Nanobody edits against a SUEL-type lectin domain

The target was a SUEL-type lectin domain-containing protein from Poeciliinae: SSPTIRSVVACEESMAGLVCAENEPITVISATYGRSDQTTCSNGIPDDQTKNTDCAMKTNLVVQRIRRCEGQFLCPVFVSSSVFGDPCVGTYKYLEVKYICECE

The starting nanobody, numbered sequentially rather than by an antibody scheme, was: EVQLVESGGGLVQAGGSLRLFCAASGFTISNDLMAWLRQAPGKRREWVALIDNKGVAQYADSVKDRFTISRDNAKNTVSLQMNSLKPEDTAIYFCARVSESLEILWGQGTQVTVSS

Backbone model:
């Protein structure tokens, strides 16, 4: 059967956790770093830092960084512009990763 | 010197509750991804819950709404509150730390046995 696509969203300065069963290693589908809506990762964040929703960095660098998780079943990713680069200075950003856990 | 030590396991009747603790020594957990996994007899080790550095948790479907992972960075501990336990939850439960370098530090595990 087809594996289920999993999604994780992690805010700036948090550590995203990708997780699969030990025998079902991670395969990364897509990864984006930036902001595409005003409500994700917005609690306690000033409005002027969440209003730019045309802020997306879906480049080889972001996906390549996350692909370090492939073959693992537990993988932390530190979410920061120091890791991914900054697509929009002054905007509070988040990482969204889509991945699957494949059986052997 | 660097280790994780689990405690709080034991025998409990189905429907009961247990709270597991994981104490870290030789390092601080404040910036790490922490996890609980379990291994039932004859089965592969499976993840149960994980918690990021900001306290955001994820749970396996089989334990969602019954188990709660939490961390106490000041005490350098992670805990797993297990409610509504089922015989299927019987396993050795392991605490794990996953570093940014993808190294996994494992505890020795604590046995949880749920009787019907």
């Amino acid at each position: 059967s087809s594996p289920t696509i999993r999604s994780v969203v992690a805010c700036e300065e948090s550590m995203a956790g990708l997780v699969c069963a030990e025998n079902e290693p991670i395969t990364v589908i897509s990864a984006t770093y930036g902001r595409s809506d005003q409500t994700t990762c917005s609690n306690g964040i000033p409005d002027d830092q969440t209003k730019n929703t045309d802020c997306a960095m879906k480049t080889n660098l972001v996906v390549q960084r996350i692909r370090r998780c492939e073959g693992q079943f537990l993988c932390p990713v530190f979410v920061s512009s120091s890791v991914f680069g900054d697509p929009c200075v002054g905007t509070y950003k988040y990482l969204e990763v889509k991945y699957i856990c494949e059986c052997e | 010197e660097v280790q994780l030590v689990e405690s709080g396991g034991g025998l409990v009747q189905a429907g009961g509750s247990l709270r597991l603790f994981c104490a870290a020594s030789g390092f601080t957990i404040s910036n790490d991804l922490m996890a609980w996994l379990r291994q039932a007899p004859g089965k592969r080790r499976e993840w149960v819950a994980l918690i990021d550095n900001k306290g955001v948790a994820q749970y396996a479907d089989s334990v969602k709404d019954r188990f709660t992972i939490s961390r106490d960075n000041a005490k350098n501990t992670v805990s797993l509150q297990m409610n509504s336990l089922k015989p299927e939850d019987t396993a050795i439960y392991f605490c794990a730390r996953v570093s940014e370098s993808l190294e996994i530090l494992w505890g020795q595990g604590t046995q949880v046995t749920v009787s019907s």

However reasonable they sound, all structures and binding effects here were computed, not measured.

The first mutant, Q58L in CDR2, was predicted to weaken binding greatly. Binder Q58 had hydrogen-bonded to the backbone of target G17, which a leucine side chain cannot do. The mutant could not be placed reliably on the target, so blaming that bond is an inference.

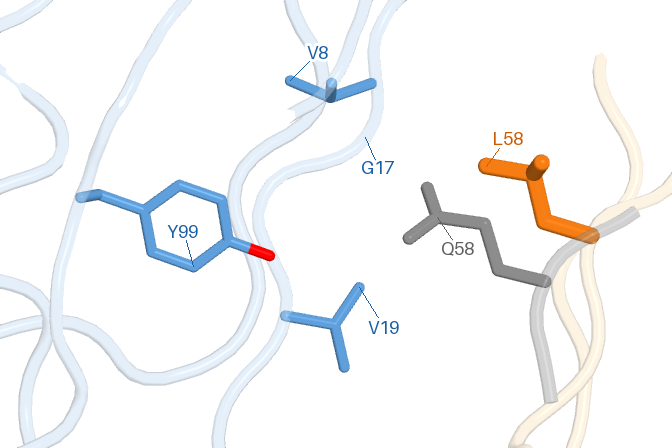
Q58L near target V8, G17, V19 and Y99, with the old side chain gray, the new one orange and target residues blue. In every panel, a dashed line is a polar contact in that particular model; the text counts only contacts that most of the models share.

N53D in CDR2 came out behind the starting design in the prediction. The asparagine had hydrogen-bonded to the backbone of target E13 and M15 and rested against S14 and M15, whereas aspartate only grazed M15. Binder K54 also lost contact with target E13. Aspartate has no side-chain hydrogen-bond donor and brings negative charge near a glutamate, and either could have mattered.

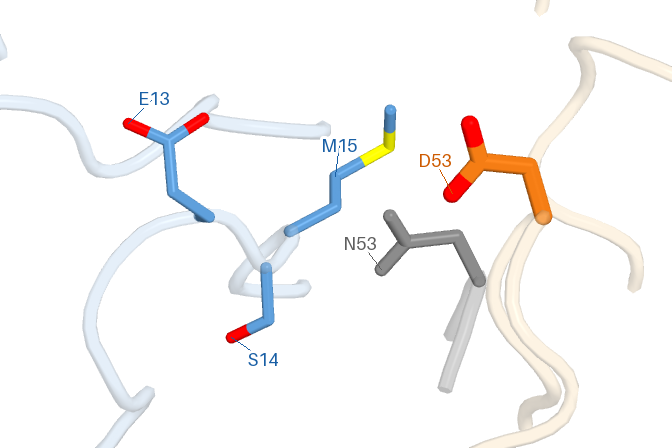
N53D beside target E13, S14 and M15.

With K54N, also in CDR2, predicted affinity fell. Lysine had lain against target E13 and S14, while asparagine hydrogen-bonded to the E13 backbone, and binder R44 gained a salt bridge to target E24. These gains apparently did not replace the long, positive side chain beside an acidic residue.

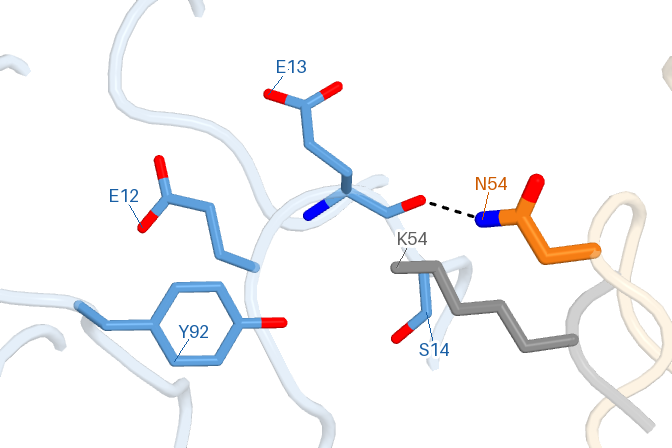
K54N with target E12, E13, S14 and Y92.

The CDR1 pair N31S+L33I was predicted to impair binding. Position 31 only brushed target M15 either way. Position 33 kept target P76 but traded G17 for M15, perhaps because isoleucine branches closer to the backbone. Binder R44 and R45 gained contacts with target E24 and E22, but binder L50 lost target V19 and binder I104 lost target F73, suggesting a poorer hydrophobic fit.

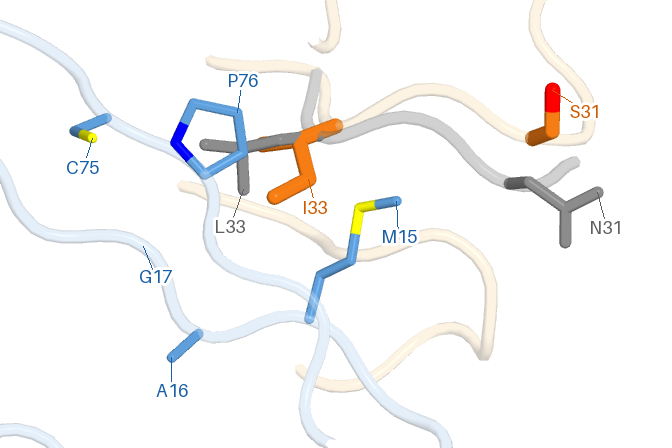
N31S+L33I with target M15, A16, G17, C75 and P76.

For N31I+D52Y, in CDR1 and CDR2, predicted affinity was lower. Both original residues had lightly touched target M15, and D52 also reached target S14. Tyrosine may have been too bulky there, but the mutant had no dependable modelled arrangement, and the two edits could not be separated.

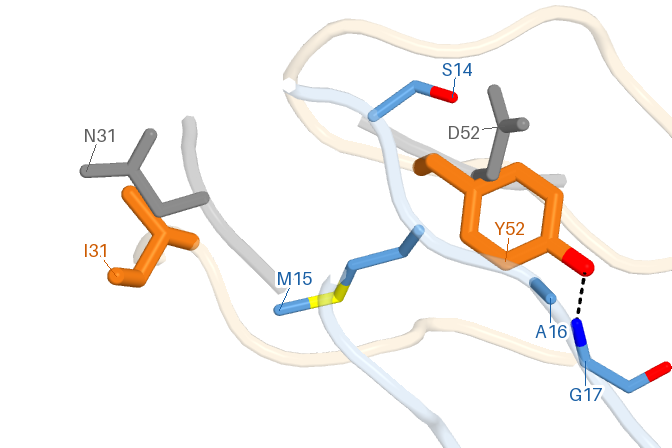
N31I+D52Y near target S14, M15, A16 and G17.

D32R+V98A was predicted to improve binding and replaced the starting design as the running best. In CDR1, D32 had skimmed target M15, and arginine made no lasting contact. In CDR3, alanine sat against target L74 and P76 just as valine had. The contacts did not explain the gain or show which edit supplied it.

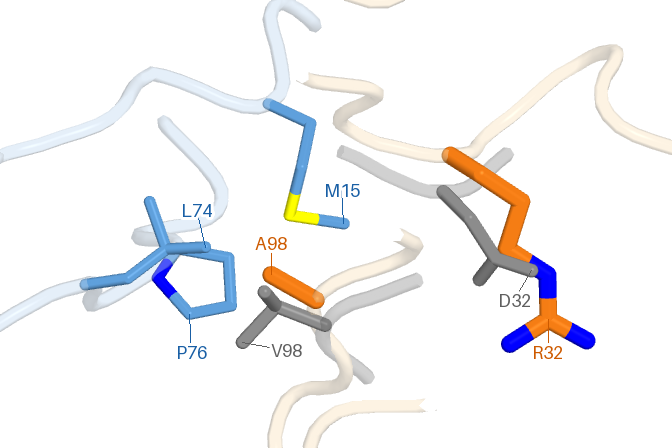
D32R+V98A with target M15, L74 and P76.

With L102N in CDR3, predicted affinity rose, and the edit was carried forward. Leucine had leaned on target Q72 and C75. Asparagine kept the Q72 contact and hydrogen-bonded to both the backbone and the side chain of R68, in a target helix. A small amide that can both donate and accept hydrogen bonds probably suited this polar spot better than a hydrocarbon.

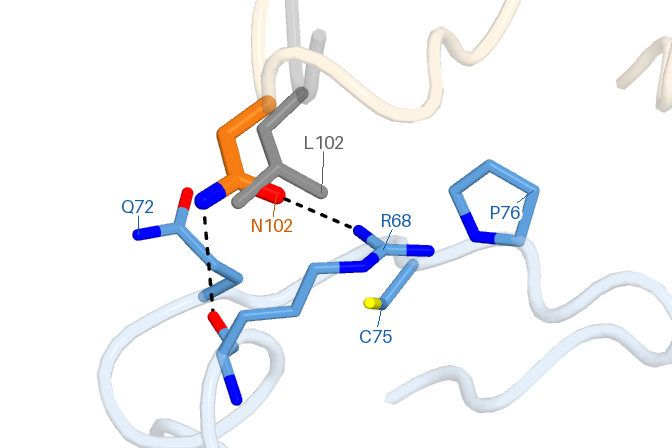
L102N among target R68, Q72, C75 and P76.

A35S+L50P came out behind the running best in the prediction. Serine at CDR1 position 35 made fuller contact with target L74, and binder R44 and R45 gained contacts with the target's acidic loop. However, L50 in CDR2 had covered target G17, V19 and L74, and proline reached only V19. The lost coverage, or proline's constraint on the backbone, was a plausible cause.

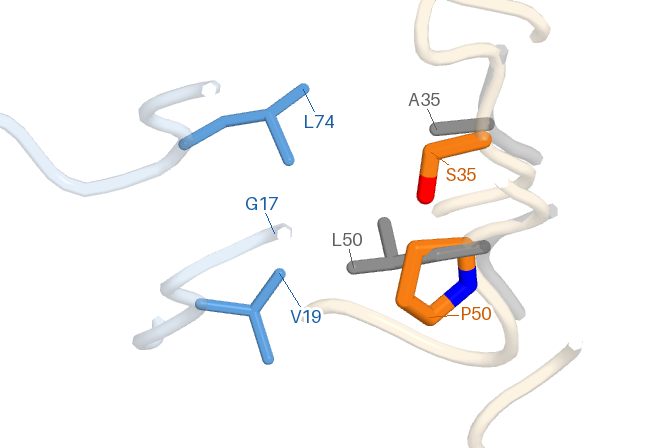
A35S+L50P with target G17, V19 and L74.

For L50Q+E100F, predicted affinity fell sharply. Glutamine hydrogen-bonded to the backbone of target G17 but gave up V19 and L74. In CDR3, phenylalanine kept a backbone hydrogen bond to target R68 and contact with M15, but lay against P76, V77 and F78 instead of R68. Binder L33 and Q58 both lost target G17, and binder R44 lost target N23. The new aromatic contacts did not rescue the pair, though either edit could have done the damage.

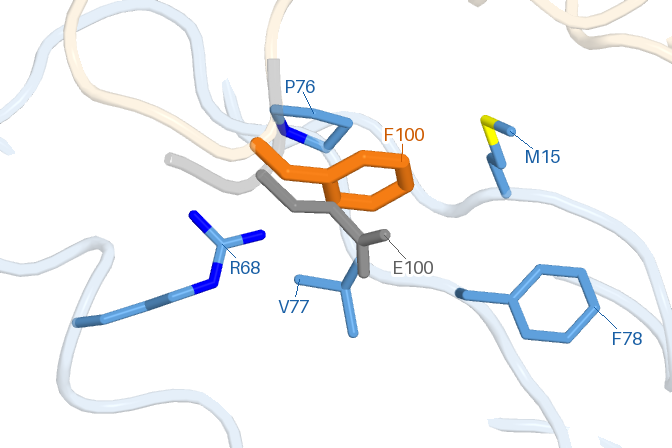
E100F with target M15, R68, P76, V77 and F78.

N53D, now made on the updated running best, was predicted to impair binding severely. Aspartate kept the hydrogen bond to the target M15 backbone but lost the one to E13, along with the packing against S14 and M15. Binder K54 swapped its packing on target E13 for a bond to that residue's backbone. Losses in two backgrounds suggested that the neutral amide mattered.

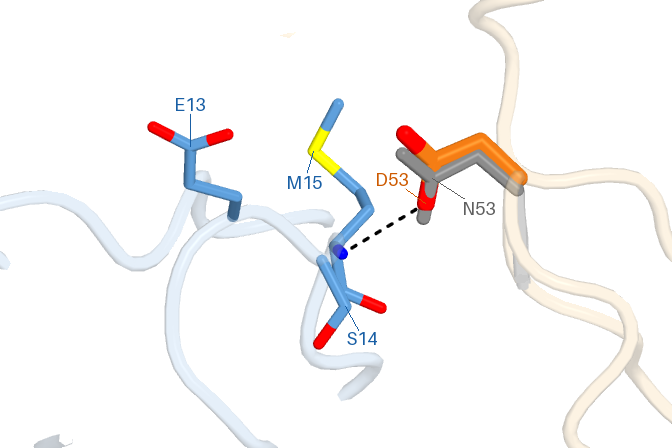
N53D alongside target E13, S14 and M15.

The CDR3 mutant E100I+N102D was predicted to weaken binding. Both original residues had hydrogen-bonded to target R68. Isoleucine instead sat on target M15 and P76, and aspartate held no stable contact. Releasing R68 from both positions was the likely cost.

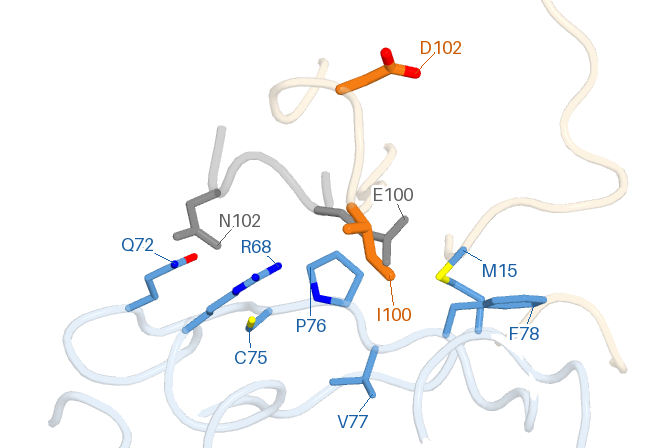
E100I+N102D with target M15, R68, Q72, C75, P76, V77 and F78.

With A98E+I104V, also in CDR3, predicted affinity was much lower. Alanine had rested on target L74 and P76, and isoleucine on F73 and L74. Putting a charge against this hydrophobic patch while shortening another side chain that covered it could explain the loss, but the mutant's placement was too uncertain to tell.

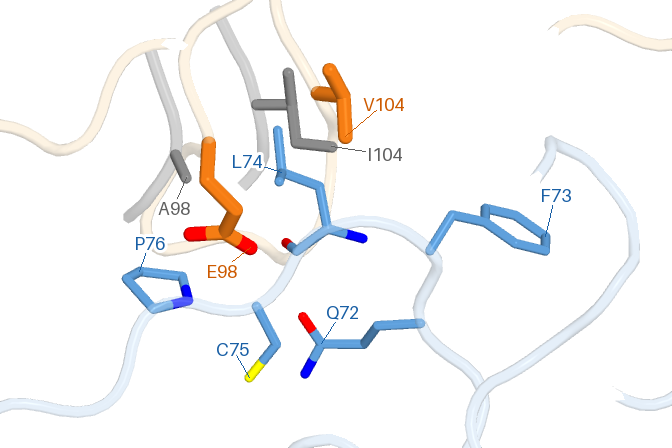
A98E+I104V with target Q72, F73, L74, C75 and P76.

A35G came out far behind in the prediction. Alanine had only just reached target L74, and glycine made no consistent contact. Binder L33 and L50 both lost target G17, while binder R44 moved from target N23 to E22 and E24. So large an effect from one methyl group suggested that alanine supported the neighbouring binding residues, which flexible glycine could not do.

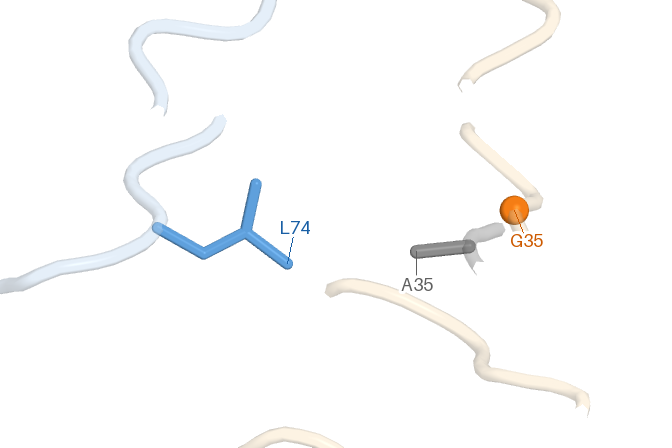
A35G near target L74.

D52N in CDR2 was predicted to strengthen binding and joined the running best. Aspartate had merely grazed target S14 and M15. Asparagine hydrogen-bonded to the M15 backbone and settled against that residue, taking over a packing contact from binder N53. As at position 53, a neutral amide seemed to suit the target strand's exposed backbone better than a carboxylate.

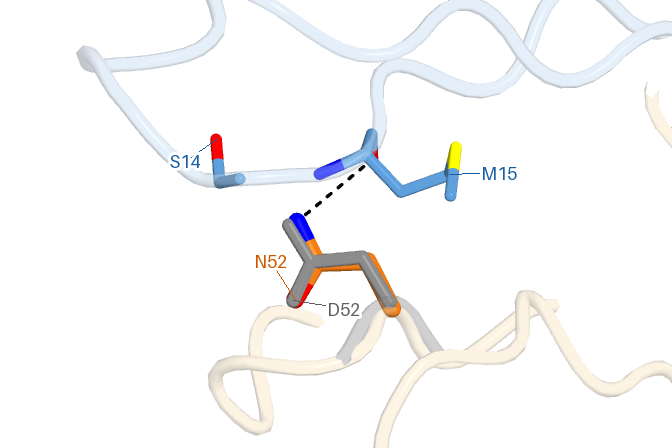
D52N beside target S14 and M15.

With A98G, predicted affinity fell steeply. Glycine hardly reached target L74 and P76, where alanine had sat. Despite some new contacts elsewhere, binder L50 lost target G17 and L74, and binder Q58 lost its bond to G17. Alanine's methyl group probably helped seat the wider interface, and glycine may also have loosened CDR3.

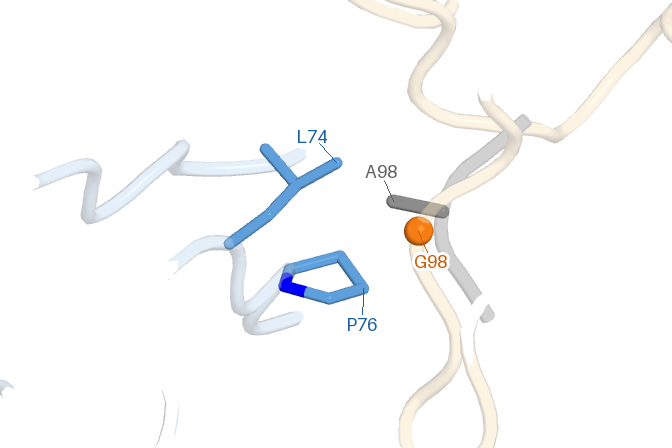
A98G with target L74 and P76.

Q58T+N102Q was predicted to impair binding. The shorter threonine lost the bond to the backbone of target G17, while the longer glutamine kept target Q72 but lost both bonds to R68. Binder E100 also lost its salt bridge to R68, and binder L50 lost target L74, although binder R44 gained target A21 and E24. Side-chain length may have mattered at either edited position, since both stayed polar.

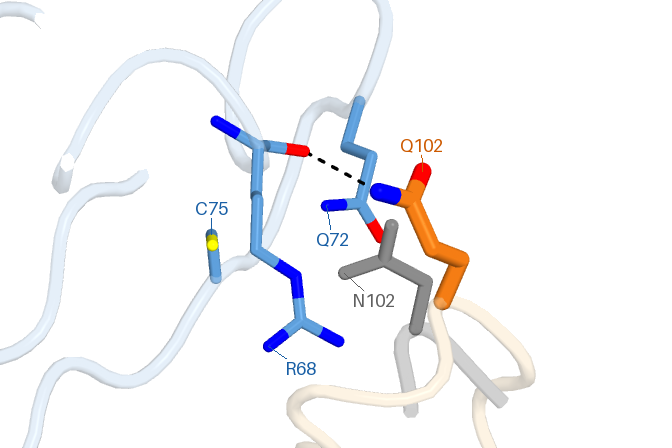
N102Q with target R68, Q72 and C75.

The best design overall was D32R+D52N+V98A+L102N, which came out far ahead of the start in the prediction and had a confidently modelled interface: EVQLVESGGGLVQAGGSLRLFCAASGFTISNRLMAWLRQAPGKRREWVALINNKGVAQYADSVKDRFTISRDNAKNTVSLQMNSLKPEDTAIYFCARASESNEILWGQGTQVTVSS

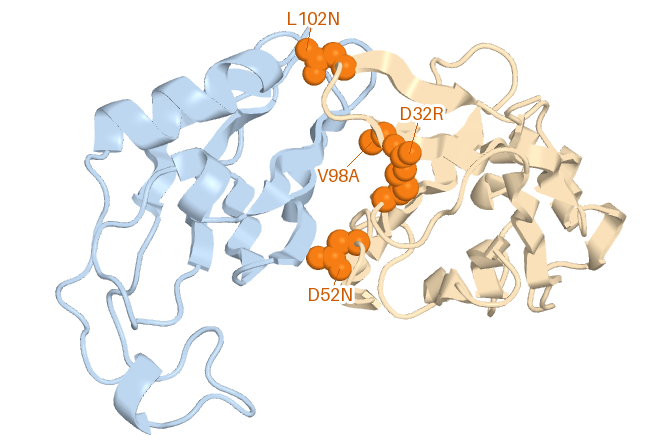
The final complex, with the target pale blue, the binder pale orange and side chains that differ from the start as orange spheres.

The predictions favored neutral amides at binder 52, 53 and 58, bonding to the target backbone at E13, M15 and G17, with binder K54 lying against target E13. At target R68 they favored asparagine at binder 102, alongside a salt bridge from binder E100. The hydrophobic surface of target V19, F73, L74 and P76 was best covered by binder L33, W47, L50, A98, I104 and W106, with binder A35 as a likely support. Binder R44 and R45 met target N23 and E22, though extra contacts with that loop never rescued a mutant. The predictions disfavored aspartate at binder 53, asparagine at 54, leucine at 58 and glycine at 35 or 98. On the less direct evidence of paired edits, they also argued against replacing binder L50, putting an acid at 98, or giving up the bonds to target R68.